The target is the bacterial preprotein translocase subunit TatB.

Target sequence: MKFNKNDDGTYELDVTGYVCPHPQLYTLKCMEKLKDGMIMDVLIDNPSSVESVTQACNGKGYEILETTNPKSGVTALKIQK

Starting minibinder sequence: SRNYVAEVLKKYGLTEEEFDAKVRKDEKEWQADMARYGKPSPAMEMAFEEYEKIMAEVIAAVIEAN

The two are predicted to dock like this:
């Protein structure tokens, strides 16, 4: 698991290699600490985890701005607080 | 590029490799608890609270540095 701030002021959370419940747990914990309007990309390599993170974001009112596949087997969700 | 995860884990006496192994083991136990009982055991709840604490320290370190 890796967590960093990008040069453009967005954050990146890499939870590839983890399964339920870690991707959802770490995503929500990071989002709780970010200020309103901040953006984080979360990298996930498990389809069930993509679904659970998406549903967790919807439940908290966080907007998923974009979904991309930066490489084979990895989904990036761009999430705004 | 600093590795804030490794820095925080040092405070807990852990390497990244040890942490990843612990996480993978606890993932299996969490999934078994959910399949058998529909909820995590108290031990798994405590383990995942610790992961949240470690993550909160990593987040704070990243935010303060940037």
């Amino acid at each position: 698991m890796k967590f960093n701030k990008n040069d453009d002021g967005t954050y990146e959370l890499d939870v590839t290699g983890y399964v339920c419940p870690h991707p959802q747990l770490y995503t929500l914990k990071c989002m709780e600490k970010l200020k309103d309007g901040m953006i984080m990309d979360v990298l996930i390599d498990n389809p069930s985890s993509v679904e659970s993170v998406t549903q967790a974001c919807n439940g908290k009112g966080y907007e998923i701005l974009e979904t991309t596949n930066p490489k084979s087997g990895v989904t990036a969700l761009k999430i705004q607080k | 590029s600093r590795n804030y995860v490794a820095e925080v884990l040092k405070k807990y006496g852990l390497t990244e490799e040890e942490f990843d192994a612990k996480v993978r083991k606890d993932e299996k136990e969490w999934q078994a608890d959910m399949a058998r009982y529909g909820k995590p055991s108290p031990a798994m709840e405590m383990a995942f609270e610790e992961y949240e604490k470690i993550m909160a320290e990593v987040i704070a370190a990243v935010i303060e540095a940037n």

Every structure here is a prediction, and every binding outcome is inferred from those structures rather than measured.

What happens if the starting binder takes Tyr4Lys in helix 1 and Gln31Phe in helix 2? Predicted affinity is about the same. Neither version settles into a reliable position on the target, so there are no contacts to interpret. The starting sequence stays in place.

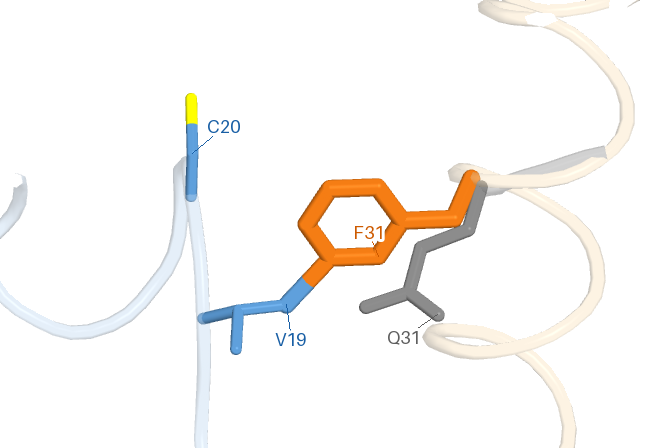
Gln31Phe near target Val19 and Cys20, with the old binder laid onto the new pose, the old side chain gray, the new one orange and target residues blue. These views use one predicted model apiece and draw its polar contacts as dashes; the text counts only contacts that most of the models share.

What about Asp26Asn, in helix 2? This substitution is predicted to stabilize the complex. The binder now has a defined placement, in which its Asn26 grazes target His22. So light a touch hardly explains the gain, though removing a negative charge may make this face of the helix easier to bury. This becomes the best design so far.

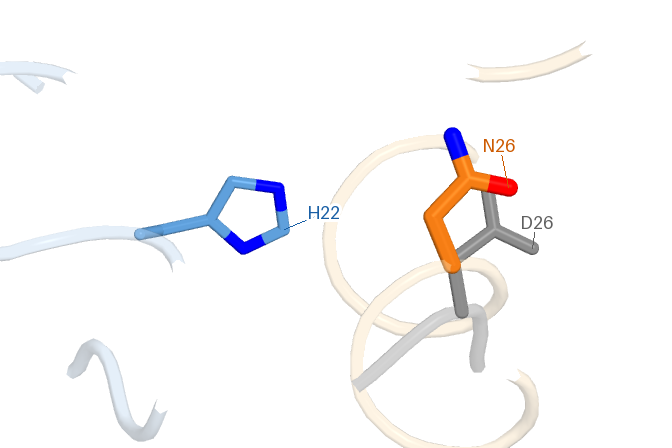
Asp26Asn beside target His22.

And Glu27Phe, one position along? Predicted affinity is lower. Binder Glu27 lies against target Tyr18, Val19 and His22, hydrogen bonding to His22 and the Val19 backbone. A phenylalanine side chain can make neither bond, and the binder's placement becomes uncertain, which suggests that this site needs a polar partner. The substitution is dropped.

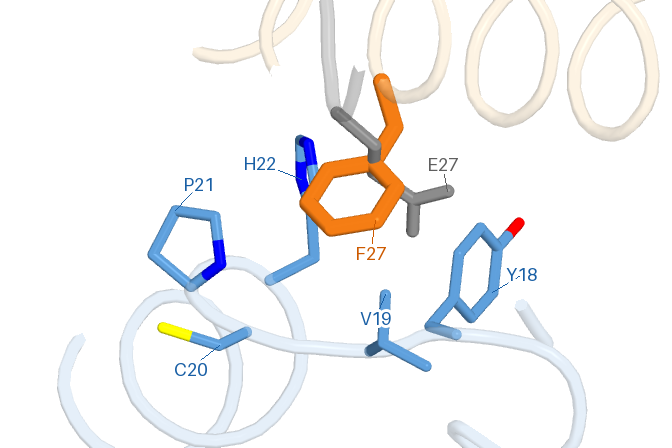
Glu27Phe with the target stretch from Tyr18 to His22.

How does Ile59Leu fare in helix 3? The variant is expected to be a weaker binder. Binder Ile59 sits among target Phe3, Lys29, Cys30 and Lys33, whereas with leucine no dependable arrangement emerges. The two side chains are the same size, so shape may be what counts: isoleucine branches nearer the backbone. Leucine is not kept.

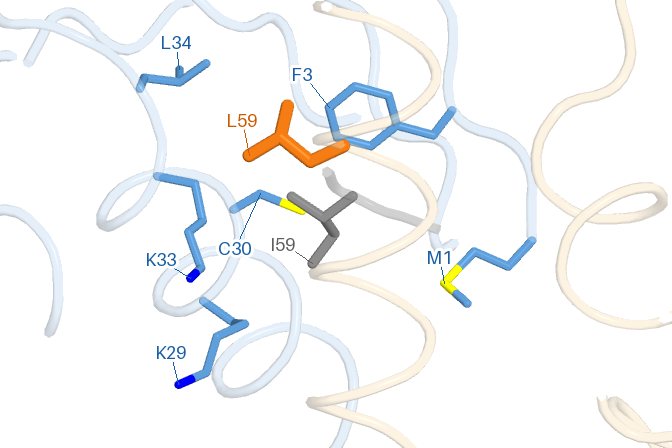
Ile59Leu among target Phe3, Lys29, Cys30 and Lys33.

What if Ile59Leu comes together with Tyr51Leu, also in helix 3? The pair is predicted to destabilize the complex. Binder Tyr51 touches target His22 and hydrogen bonds to it, a bond leucine cannot supply. The binder again lacks a clear placement, but Ile59Leu does that alone, so the effect of Tyr51Leu is unknown. The best design so far still carries only Asp26Asn.

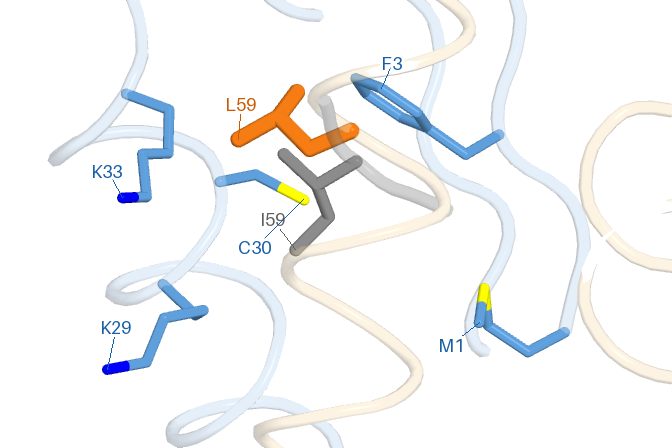
Ile59Leu, from the paired step, with target Met1, Phe3, Lys29, Cys30 and Lys33.

Where do Glu52Leu and Ile59Thr, both in helix 3, take the design? Predicted affinity is much higher. Binder Glu52 only brushes target Leu25 and Lys29, while Leu52 rests against both and against Tyr26. A hydrophobic side chain plausibly suits this patch of leucine, aromatic ring and lysine's hydrocarbon stem. Binder Thr59 keeps isoleucine's contacts with target Phe3, Cys30 and Lys33 but gives up Lys29.

Elsewhere, binder Val5 and Phe19 reach target Lys2 and Met1 respectively, and a hydrogen bond to target His22 passes from binder Glu27 to Asn26. The credit cannot be divided between the two substitutions, and both are carried forward.

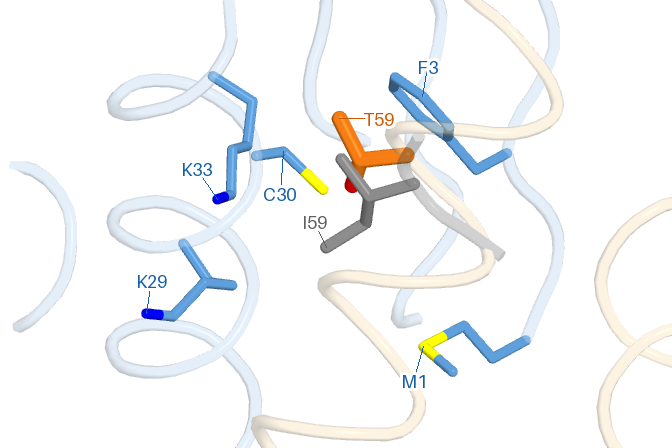
Ile59Thr with target Phe3, Lys29, Cys30 and Lys33.

Back in helix 2, what does Glu27Asn do? It is predicted to stabilize the complex greatly. In the best design so far, Glu27 touches target Val19 and His22 but hydrogen bonds only to the Val19 backbone. Asn27 keeps that bond, adds one to His22 and lies against target Tyr18. A shorter, neutral amide, able both to donate and to accept hydrogen bonds, seems to fit where the target's loop meets its helix.

The surroundings adjust too. Binder Asp20 bonds to the backbone of target Met1, and binder Val23 moves from target His22 to Met1 and Tyr26, while binder Val5 and Phe19 lose their recent contacts. Asn27 is retained.

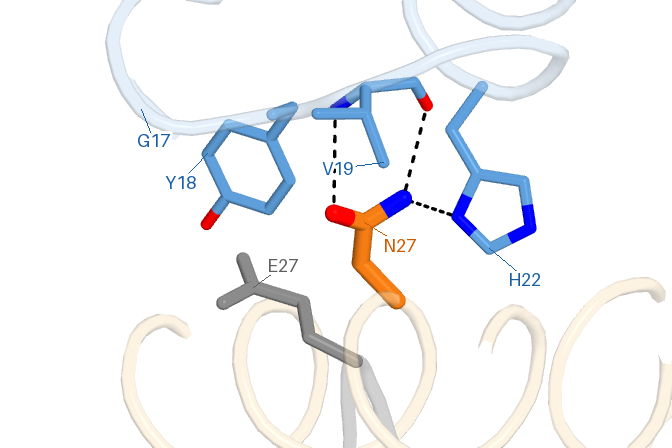
Glu27Asn with target Gly17, Tyr18, Val19 and His22, the old binder laid onto the new pose.

What follows from Val58Ile and Ile63Arg, toward the end of helix 3? Predicted affinity hardly moves. Binder Ile58 meets target Phe3 more fully than valine does. Binder Ile63 contacts target Tyr11, Lys33, Leu34 and Met38; Arg63 keeps Met38 and bonds to the Lys33 backbone, but leaves Tyr11 and Leu34 and brings its positive charge against target Lys35. Gains and losses may cancel, and neither substitution is adopted.

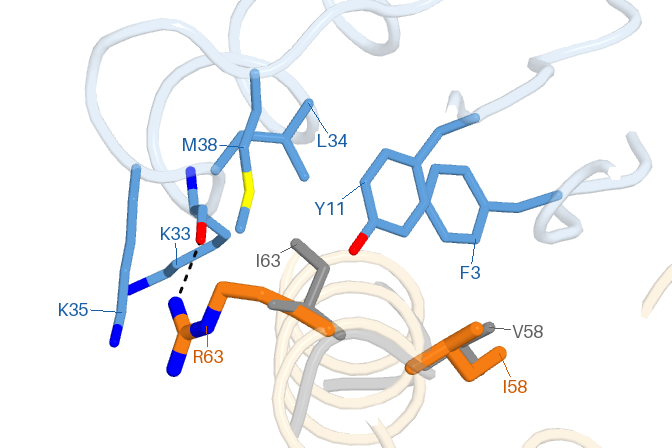
Ile63Arg and Val58Ile with target Phe3, Tyr11, Lys33, Leu34, Lys35 and Met38.

How about Ala60Glu in the same helix? The variant is expected to bind about as well as before. Binder Ala60 rests on target Lys33, and although glutamate offers the opposite charge, it only skims that lysine. Alanine stays.

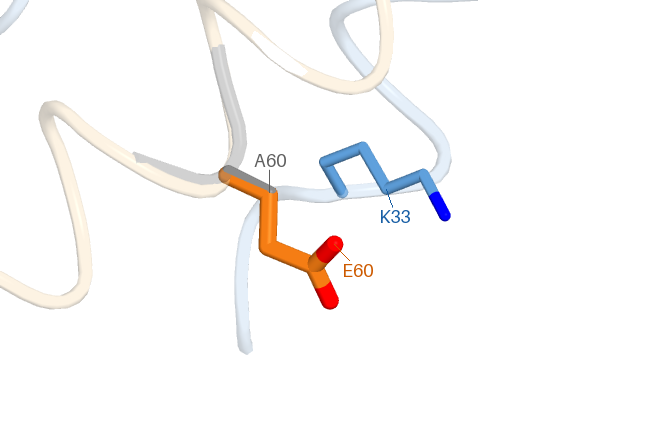
Ala60Glu beside target Lys33.

And if Ala60Glu is joined by Val23Ala in helix 2? Together they are predicted to destabilize the complex. Binder Glu60 now forms a salt bridge with target Lys33. However, binder Val23 spans target Met1, Tyr18 and Tyr26, and alanine reaches only Tyr18. The salt bridge apparently cannot repay the lost packing, and the pair is set aside.

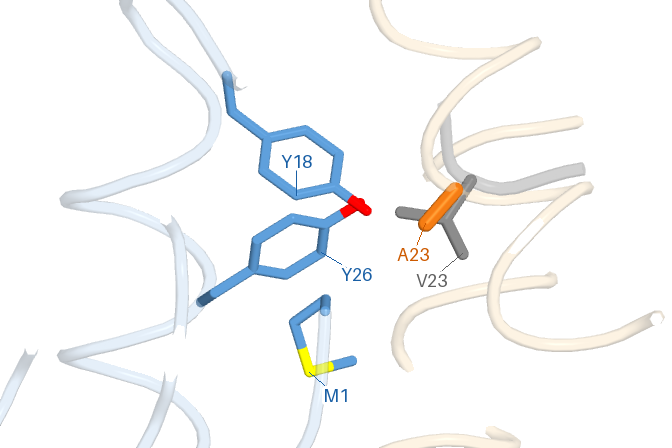
Val23Ala, from the paired step, with target Met1, Tyr18 and Tyr26.

What does Val23Ala do by itself? Predicted affinity is lower than for the best design so far. Position 23 again loses target Met1 and Tyr26, and although binder Tyr51 picks up both, that does not compensate. This step isolates the cost of shrinking Val23, whose branched side chain probably fills a hydrophobic gap. Valine remains.

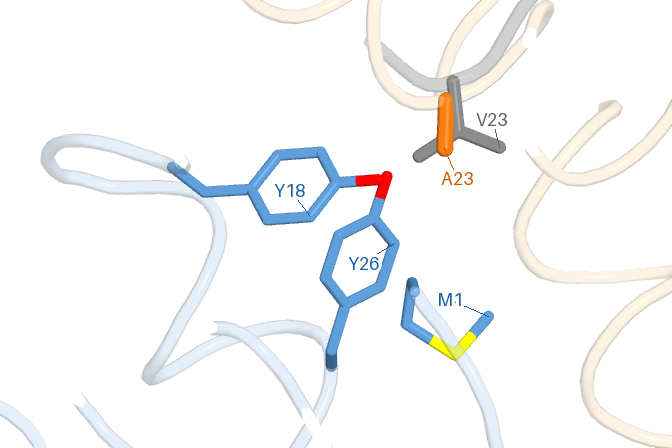
Val23Ala alone, facing target Met1, Tyr18 and Tyr26.

What comes of Asn27Gln in helix 2 with Thr59Ala in helix 3? The result is expected to be a much weaker binder. The longer Gln27 still bonds to the backbone of target Val19 and adds a bond to that of Gly17, but loses the hydrogen bond to His22. Binder Ala59 has the same target neighbors as threonine, with less bulk to offer them, and binder Val23 loses target Met1. Either substitution could be responsible, and both are discarded.

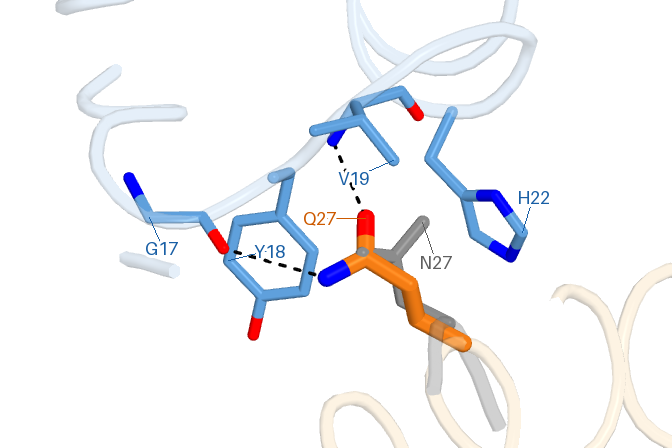
Asn27Gln with target Gly17, Tyr18, Val19 and His22.

How does the design respond to Leu52Val and Val58Pro in helix 3? Predicted affinity is far lower. Binder Val52 still touches target Tyr26 and Lys29, as Leu52 does, while Pro58 loses valine's faint contact with target Phe3. Binder Val23, Met55 and Ala56 also let go of target Met1, Tyr26 and Lys29 respectively. Proline lacks the backbone hydrogen that a helix relies on, so distortion is a plausible cause, though the smaller residue at 52 may contribute. Neither goes forward.

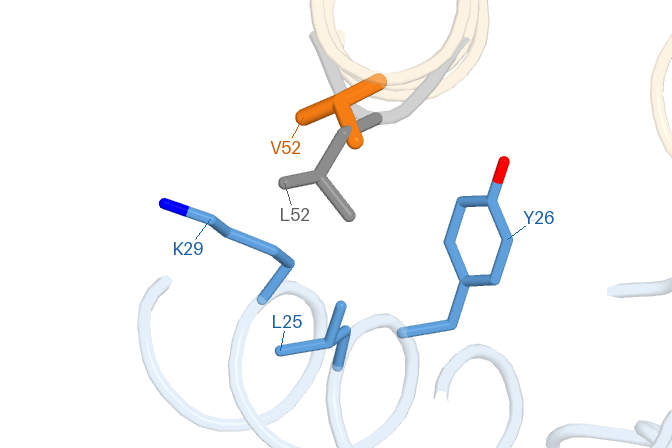
Leu52Val with target Leu25, Tyr26 and Lys29.

What of Gln31Phe in helix 2 combined with Phe48Glu in helix 3? This step is predicted to destabilize the complex. Binder Phe31 keeps glutamine's contact with target Val19 but loses its hydrogen bond to the Cys20 backbone. Binder Phe48 covers target His22, Leu25 and Tyr26; Glu48 hydrogen bonds to His22 and Tyr26 but leaves Leu25. Putting a charge where an aromatic ring sits may cost more than those bonds return, although the step does not separate the two substitutions. The best design so far is unchanged.

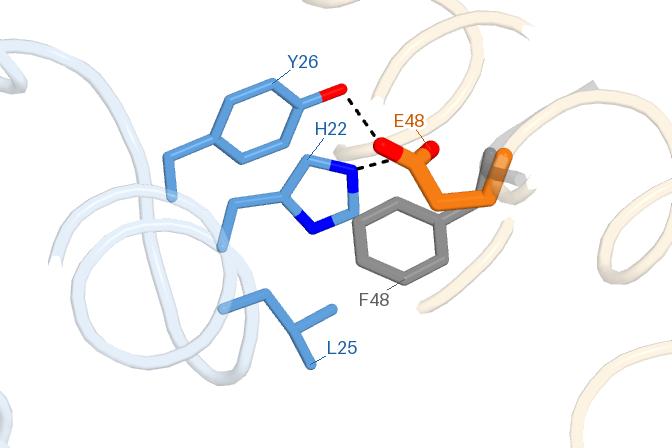
Phe48Glu with target His22, Leu25 and Tyr26.

What happens with Val5Ala in helix 1 and Leu52Ile in helix 3? The variant is expected to be a stronger binder. Binder Val5 only grazes target Phe3, and alanine makes no lasting contact. Binder Leu52 by now touches just target Tyr26 and Lys29, whereas Ile52 takes in Leu25 as well. The backbone of binder Asp20 also gains a hydrogen bond to target Tyr18, and binder Ile63 reaches target Phe3. A closer fit at 52 is a reasonable reading, but neither substitution is tested alone. Both are kept.

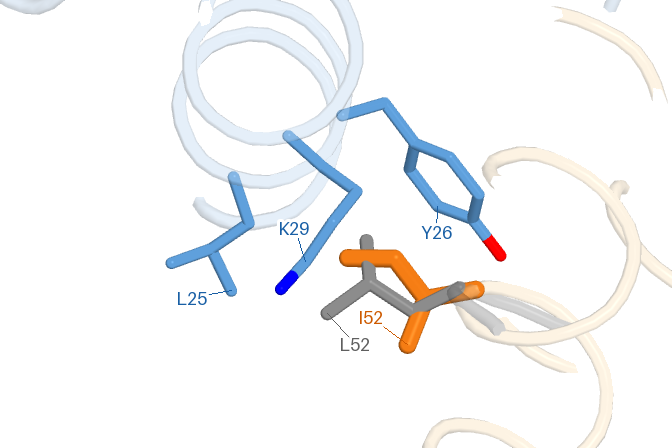
Leu52Ile with target Leu25, Tyr26 and Lys29.

What does Gln31Arg bring to helix 2? Predicted affinity is essentially unchanged. Arginine preserves the contact with target Val19 and loses the bond to the Cys20 backbone, while small gains appear elsewhere, including a hydrogen bond from binder Asn26 to target His22. The bond made by Gln31 therefore seems dispensable, or at least replaceable. Glutamine stays.

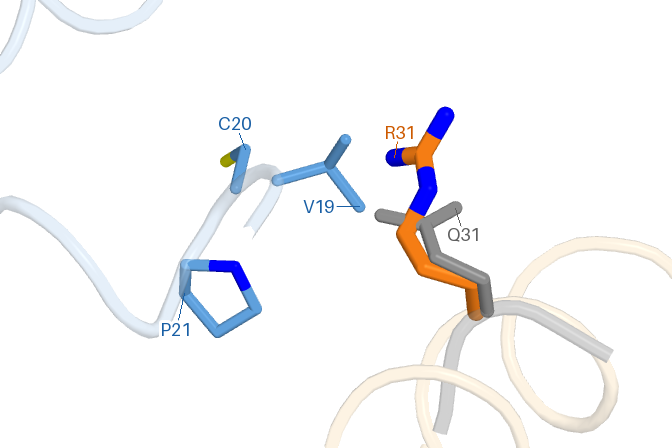
Gln31Arg with target Val19, Cys20 and Pro21.

The best design overall carries Val5Ala, Asp26Asn, Glu27Asn, Glu52Ile and Ile59Thr. Its predicted affinity is far higher than that of the start, and its interface is modelled with confidence.

Final sequence: SRNYAAEVLKKYGLTEEEFDAKVRKNNKEWQADMARYGKPSPAMEMAFEEYIKIMAEVTAAVIEAN

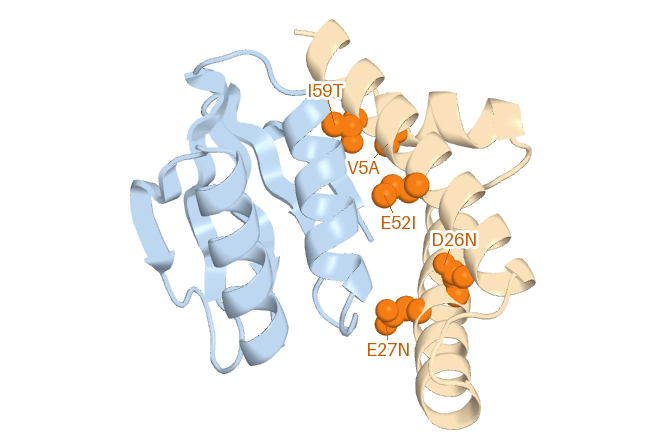
The whole final complex, with the target pale blue, the binder pale orange and side chains that differ from the start as orange spheres.

So what does this target want from a binder? The predictions favor two contacting helices with different jobs. Helix 2 supplies hydrogen bonds along the target loop from Thr16 to Cys20. The clearest preference is for a short, neutral amide at binder position 27, bonding to target His22 and the Val19 backbone. Asparagine is also favored over aspartate at 26, and valine over alanine at 23, against target Tyr18 and Tyr26. Binder Asp20, Arg24 and Trp30 add contacts, though no step varies them.

Helix 3 supplies mostly hydrophobic packing. The favored design has an aromatic ring at 48 and isoleucine at 52 over target Leu25 and Tyr26, a threonine, branched near the backbone, at 59 against target Phe3, Cys30 and Lys33, and isoleucine at 63 near target Tyr11, Leu34 and Met38. These preferences rest largely on paired substitutions and are less certain.

The predictions argue against phenylalanine at binder position 27, alanine at 23 and leucine at 59. More tentatively, they disfavor a longer amide at 27, a negative charge at 48 and proline within helix 3. New charges at 31, 60 or 63 bring no predicted gain in the combinations tried, so the modelled advantage lies with snug packing and well-placed neutral hydrogen bonds.